Designing a minibinder against a Clostridiaceae carbohydrate-binding domain-containing protein

The target, from a Clostridiaceae bacterium: MKEYNISKNAWLDIDIYPWGCDYRPKTQAKIQKGSNGFEITMKSYEKNIRMEKTERNSNVHTDSCMEFFFNAEPEKSKTYMNFEINPKGVMYIGFSKTGDRSGTGPIEAPDNEYFNMKSRITDEYWEISYTVPYEFIKQYFPTFDENKTEYIKANFYKCGDLTKHPHFGVWNNIETEEPDFHRPEFFGVINLR

The starting 63-residue binder: MITEEEVAALADYLESATPHGRRMTPEEVREELRHVDPETFARLLRGNLPPERAEELLRKLQE

Computed backbone of the complex, before any changes:
Amino acid sequence: MKEYNISKNAWLDIDIYPWGCDYRPKTQAKIQKGSNGFEITMKSYEKNIRMEKTERNSNVHTDSCMEFFFNAEPEKSKTYMNFEINPKGVMYIGFSKTGDRSGTGPIEAPDNEYFNMKSRITDEYWEISYTVPYEFIKQYFPTFDENKTEYIKANFYKCGDLTKHPHFGVWNNIETEEPDFHRPEFFGVINLR
Amino acid sequence: MITEEEVAALADYLESATPHGRRMTPEEVREELRHVDPETFARLLRGNLPPERAEELLRKLQE
Repeated sequence: MKEYNISKNAWLDIDIYPWGCDYRPKTQAKIQKGSNGFEITMKSYEKNIRMEKTERNSNVHTDSCMEFFFNAEPEKSKTYMNFEINPKGVMYIGFSKTGDRSGTGPIEAPDNEYFNMKSRITDEYWEISYTVPYEFIKQYFPTFDENKTEYIKANFYKCGDLTKHPHFGVWNNIETEEPDFHRPEFFGVINLR
Repeated sequence: MITEEEVAALADYLESATPHGRRMTPEEVREELRHVDPETFARLLRGNLPPERAEELLRKLQE
């Protein structure tokens, strides 16, 4: 289980492929503790990107997609929130009440501007950045306090379920027989202090 | 064209063989089949349908 201190401002590698894959584009995530929320940046050197989805909460995971899943109250529950984003900055924002894939579903969330969502595509990579406000987190994780909470549990993913080369990369390893990103027990630790 | 049973088989595959655990409705599956690139589409059909049926659908979509 990986453990990362948020103050290091380091790029985290999404380079573990638990279920195998020939295509493994270099993909990295950065999480920073901002004054108003967690600031997420993700970058992938993926070729042949797919970005067919245009609607909030559509199945963006079928496109080229970068994802952030987290549990902001890991000592209280197994619930988690997930952000899944394609190269156009189209967001799926979900929450699992049960702490697994059976209880996951999209939530009503503000528009992209609230999250300061930005996306960029170059000849060599595509990149997203956004902020998950602490006030938004507290609506779903009521004991979370950015000044007192010592750690969250999280993972970062790269996927492209219907891209030319389907692939499923993770930051912290997931030990399941079948592909499943909805495993908070396999989230890594992000220390907030 | 593609039967309800074939749509269900694709939905089962996409739910079980990918890590997101979201089962597509029949309408969502049909919409994906219109948008997915031909090579990926061929892999999905050939992997999930009897060979003769997969080739029949691929041929009709090229018309």

The site consists largely of target loops. The binder's Thr18, Pro19 and His20 lie against the target's Asp161, Phe168 and Phe181, with His20 reaching Glu67 and Arg22 pairing with Glu84. The binder's second helix meets target Arg50, Lys53 and Leu162, and its third meets the backbone of Thr163 and Lys164. All structures and binding outcomes here are computer predictions, not measurements. Each mutant is built on and compared with the incumbent, the best design so far.

By the model's reckoning, T18P/L33V/H35D is a far weaker binder than the starting design. No reliable pose emerges. Proline cannot supply Thr18's hydrogen bond to target Asp161 and may distort the loop, while the other two positions had little contact to lose.

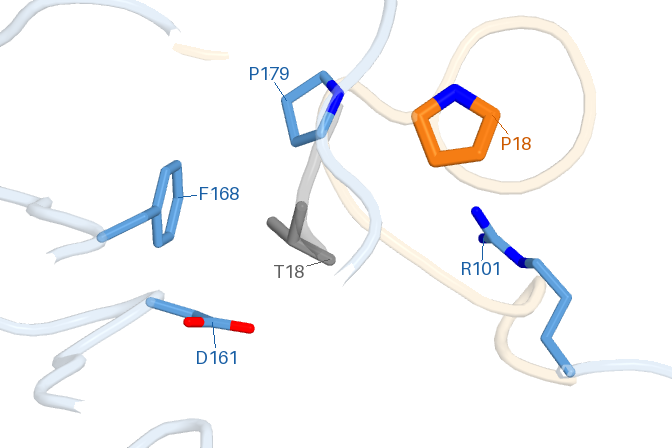
T18P laid onto the earlier pose near target Arg101, Asp161 and Phe168, with the old side chain gray, the new one orange and target residues blue. In every panel, a dashed line is a polar contact in that particular model; only those that persist from model to model count as bonds in the text.

I2L/H20P/L57T is predicted to disfavor complex formation strongly, and the model cannot place it with confidence. The binder's Ile2 and Leu57 made no consistent contact, so suspicion falls on proline, which cannot reproduce His20's hydrogen bonds to target Glu67 and Asp161.

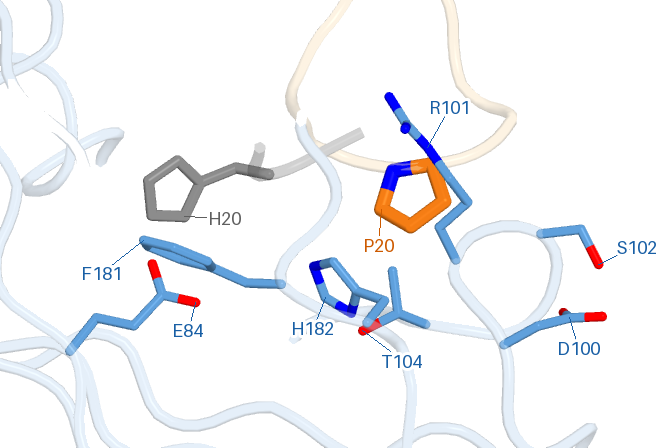
H20P laid onto the earlier pose near target Glu84, Arg101, Phe181 and His182.

The H20N/E32D/N48R mutant is predicted to bind much better and becomes the incumbent. Asn20 packs less extensively than histidine but still hydrogen-bonds to target Glu67 and His182. The shorter Asp32 keeps the salt bridge to target Lys53 and holds Arg50 by a backbone hydrogen bond instead. Arg48 adds a salt bridge to target Glu178, and binder Leu33 settles against Leu162, although Thr18 loses its bond to Asp161. The new charge pair is a plausible contributor, but no change is tested alone.

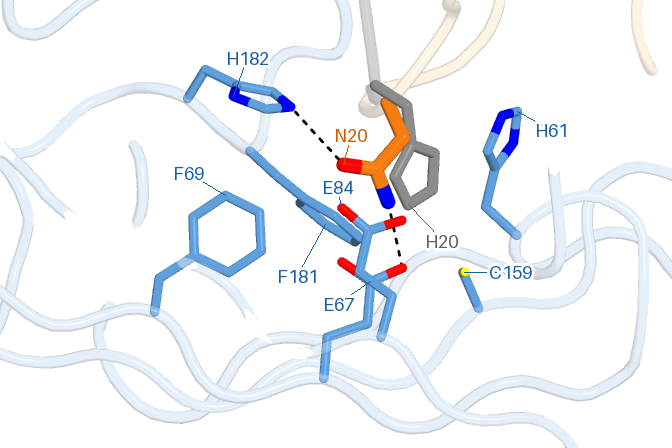
H20N with target His61, Glu67, Phe181 and His182.

Introducing T18N/E28H/L33W sharply lowers predicted affinity. Asn18 keeps a backbone hydrogen bond to target Arg101 but loses threonine's packing on Asp161 and Phe168. Trp33 reaches target Asp161 as well as Leu162, and its bulk may displace neighbors, since Asp32 lets go of target Arg50. Position 28 stays peripheral.

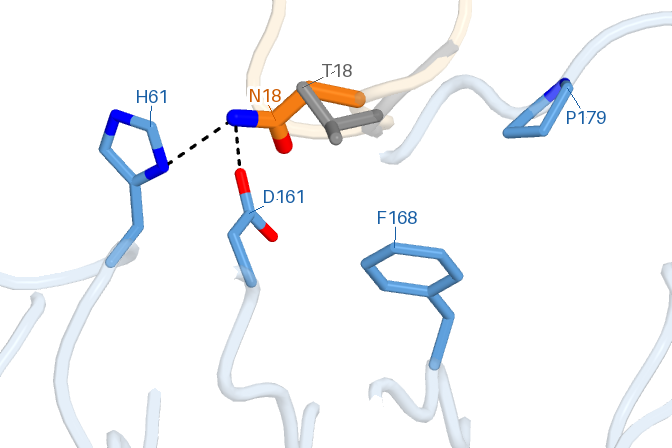
T18N with target His61, Asp161 and Phe168.

Once P19V/N20W/R22Y is introduced, the binder is expected to be much weaker, with no dependable pose. Pro19 had nestled among the target's Trp19, Phe168, Pro179 and Phe181. Replacing it, putting a bulky ring at Asn20 and removing Arg22's charge probably dismantles the loop's fit.

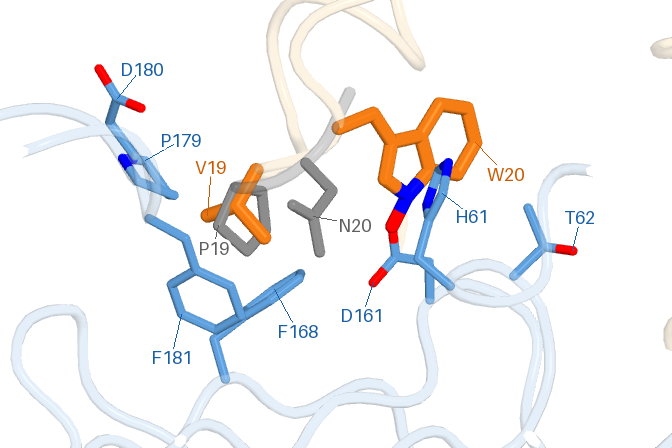
P19V and N20W with target His61, Asp161, Phe168 and Phe181.

The model rates L14E/E15H/R22K/D32S far below the incumbent. Glu14 hydrogen-bonds to target His61 but sits beside Asp161, where like charges may repel. Lys22 loses the salt bridge to target Glu84, Ser32 reduces the one with Lys53 to a hydrogen bond, and His15 gives up a backbone bond to Arg101. The binder's Arg48 also parts from Glu178.

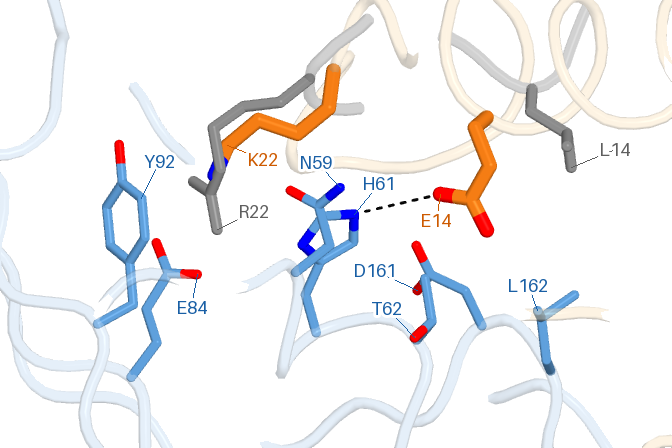
R22K and L14E with target His61, Glu84, Tyr92 and Asp161.

P19K/R22Y/L33M/V36I is expected to hinder complex formation severely, leaving no trustworthy pose. A flexible, charged lysine seems ill suited to Pro19's aromatic surroundings, and tyrosine cannot form a salt bridge with target Glu84. The other two changes alter side chains that rested on target Leu162.

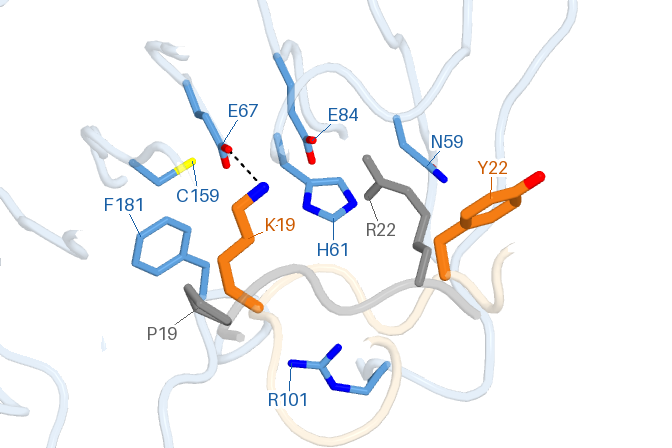
P19K and R22Y with target His61, Glu67, Glu84 and Phe181.

The T18S/M24H/T40S/R43E mutant is predicted to bind better and takes over as the incumbent. Ser18 gives up threonine's packing but restores the hydrogen bond to target Asp161. Ser40 keeps its bond to the backbone of target Lys164. Glu43 packs on target Pro166 and removes a positive charge near Lys164, which may help. His24 only grazes the target. Elsewhere, binder Arg22 gains a hydrogen bond to His61 and Leu44 packs on Asp161, while Asn20 loses its bond to His182. The credit cannot be assigned to one change.

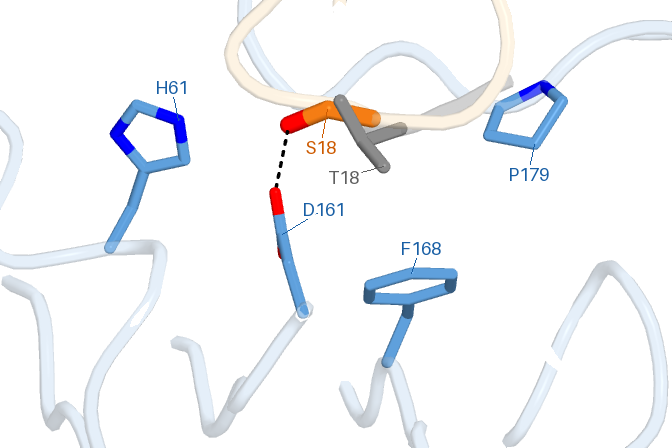
T18S with target His61, Asp161 and Phe168.

Introducing R22K/R23D/D37E/E43L greatly decreases computed affinity. Lys22 keeps the salt bridge to target Glu84 but not arginine's hydrogen bonds to Asn59 and His61, suggesting that charge alone is insufficient. Leu43 loses touch with target Pro166. Asp23's backbone bond to target Asn59 and Glu37's packing on Lys164 apparently do not compensate.

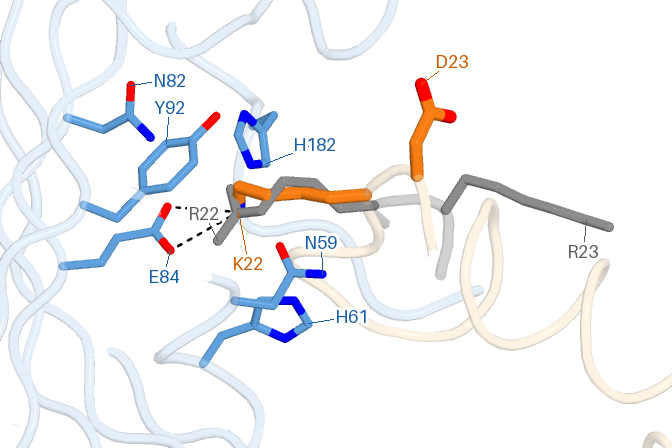
R22K and R23D with target Asn59, His61, Glu84 and Tyr92.

With G21Y/R22Y/R48Y in place, predicted binding becomes much weaker. Tyr21 gains a backbone bond to target His61 and packs on Thr104, and Tyr22 lies against Asn59, His61 and Thr62. However, the salt bridges to target Glu84 and Glu178 both vanish, and the added packing seems a poor substitute.

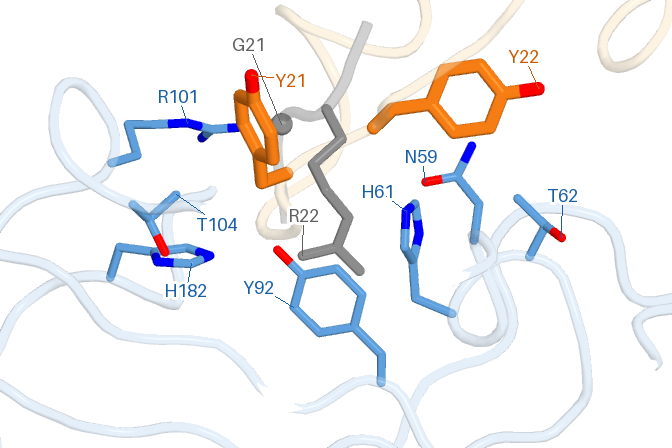
R22Y and G21Y with target Asn59, His61, Thr62 and Thr104.

By the model's estimate, L33D/V36I/D37E/E43N is far weaker than the incumbent. Asp33 abandons target Leu162, plausibly because a carboxylate suits that greasy side chain poorly, and Asn43 no longer meets Pro166. Ile36 still packs on Leu162, and Glu37, like the aspartate before it, only brushes target Lys164.

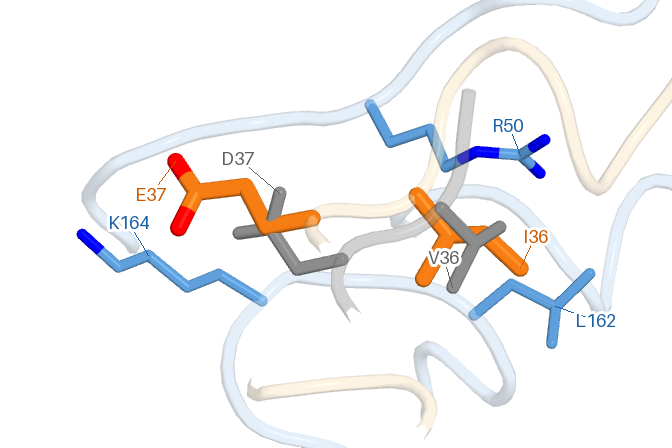
V36I and D37E with target Arg50, Leu162 and Lys164.

S18T/P19F/R22W/D37R is predicted to work strongly against complex formation. The loop shifts: Phe19 leaves proline's aromatic pocket for target His61, Trp22 moves from Glu84 to Pro106, and Thr18 lacks serine's hydrogen bonds. Arg37 also brings a positive charge close to target Lys164.

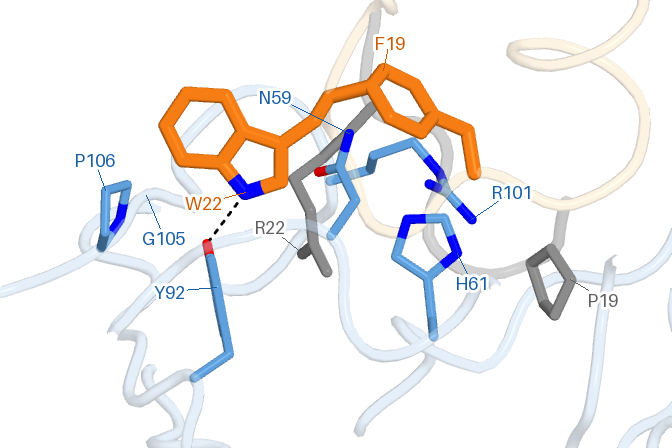
P19F and R22W, with the old binder laid onto the new pose, near target His61, Tyr92, Arg101 and Pro106.

The R22K/E43A/R48Y mutant is expected to bind much worse. Lys22 again pairs with target Glu84 without hydrogen-bonding to Asn59 or His61. Ala43 and Tyr48 make no lasting contact, forfeiting target Pro166 and Glu178, and the binder's Asn20 trades Glu67 for Asp161.

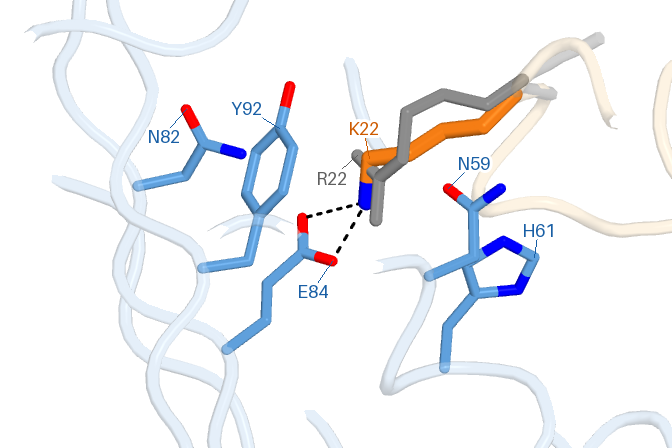
R22K with target Asn59, His61, Glu84 and Tyr92.

Introducing A17T/E28Q/V36A/R48F causes a large drop in modelled affinity. Phe48 cannot pair with target Glu178, and Ala36 appears too short to reach Leu162, which binder Leu33 also leaves. Positions 17 and 28 remain marginal. A new salt bridge from binder Glu39 to target Lys164 does not seem to offset the losses.

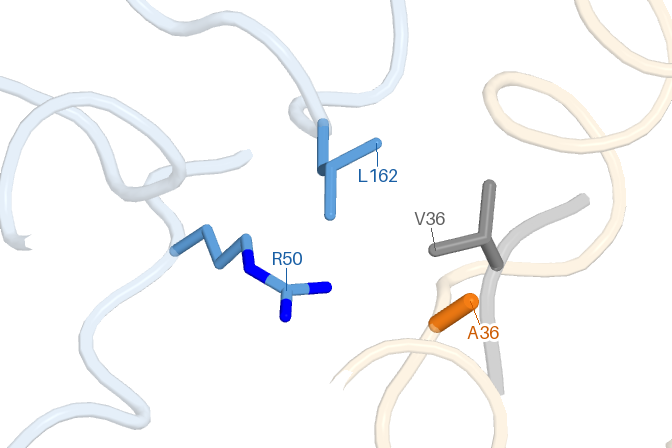
V36A with target Arg50 and Leu162.

Once A17L/S18G/E28D is introduced, the binder is predicted to be far weaker. Gly18 keeps the backbone bond to target Arg101 but has no hydroxyl for Asp161, and may loosen the loop. Binder Pro19 slips off target Trp19, and Arg22 exchanges its hydrogen bond to Asn59 for one to Tyr92. Leu17 and Asp28 hardly engage the target.

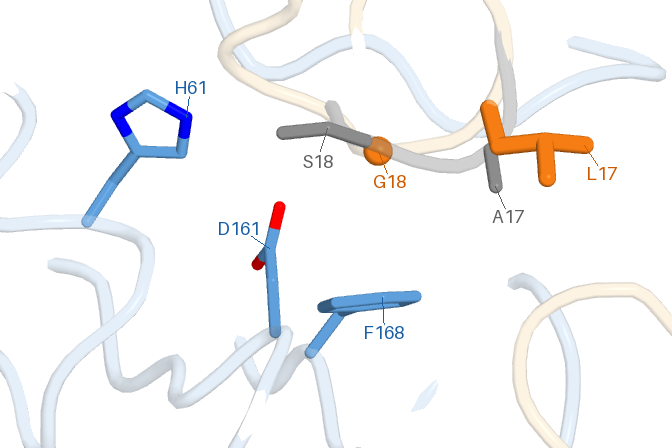
S18G and A17L with target His61, Asp161 and Phe168.

The best design combines H20N/E32D/N48R with T18S/M24H/T40S/R43E. It has a confidently modelled interface and is predicted to bind far better than the starting design.

Its sequence: MITEEEVAALADYLESASPNGRRHTPEEVREDLRHVDPESFAELLRGRLPPERAEELLRKLQE

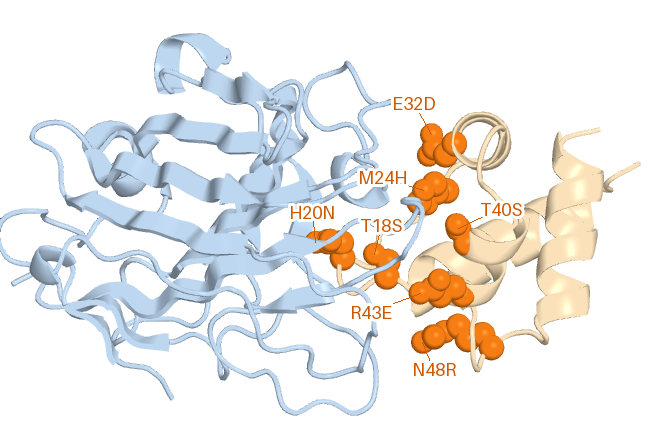
The final complex, with the target pale blue, the binder pale orange and side chains that differ from the start shown as orange spheres.

Because the changes came in groups, the preferences at single positions are inferences. The predictions favor a compact binder loop: a small hydroxyl at 18 for target Asp161, proline at 19 against Phe168 and Phe181, and a modest polar side chain such as asparagine at 20 for Glu67. At binder position 22 they favor arginine, which serves target Glu84, Asn59 and His61 at once. Every mutant replacing it, even with lysine, is predicted to bind far worse.

Around that loop, the predictions favor aspartate at binder position 32 for target Lys53, arginine at 48 for Glu178, and leucine at 33 and valine at 36 against Leu162. Along the binder's third helix, Ser40 bonds to the backbone of target Lys164, while Glu43 and Leu44 cover Pro166. The changes to avoid appear to be proline at 18 or 20, aromatic rings at 19 through 22 or at 48, an acid at 14 or 33, and a positive charge beside target Lys164.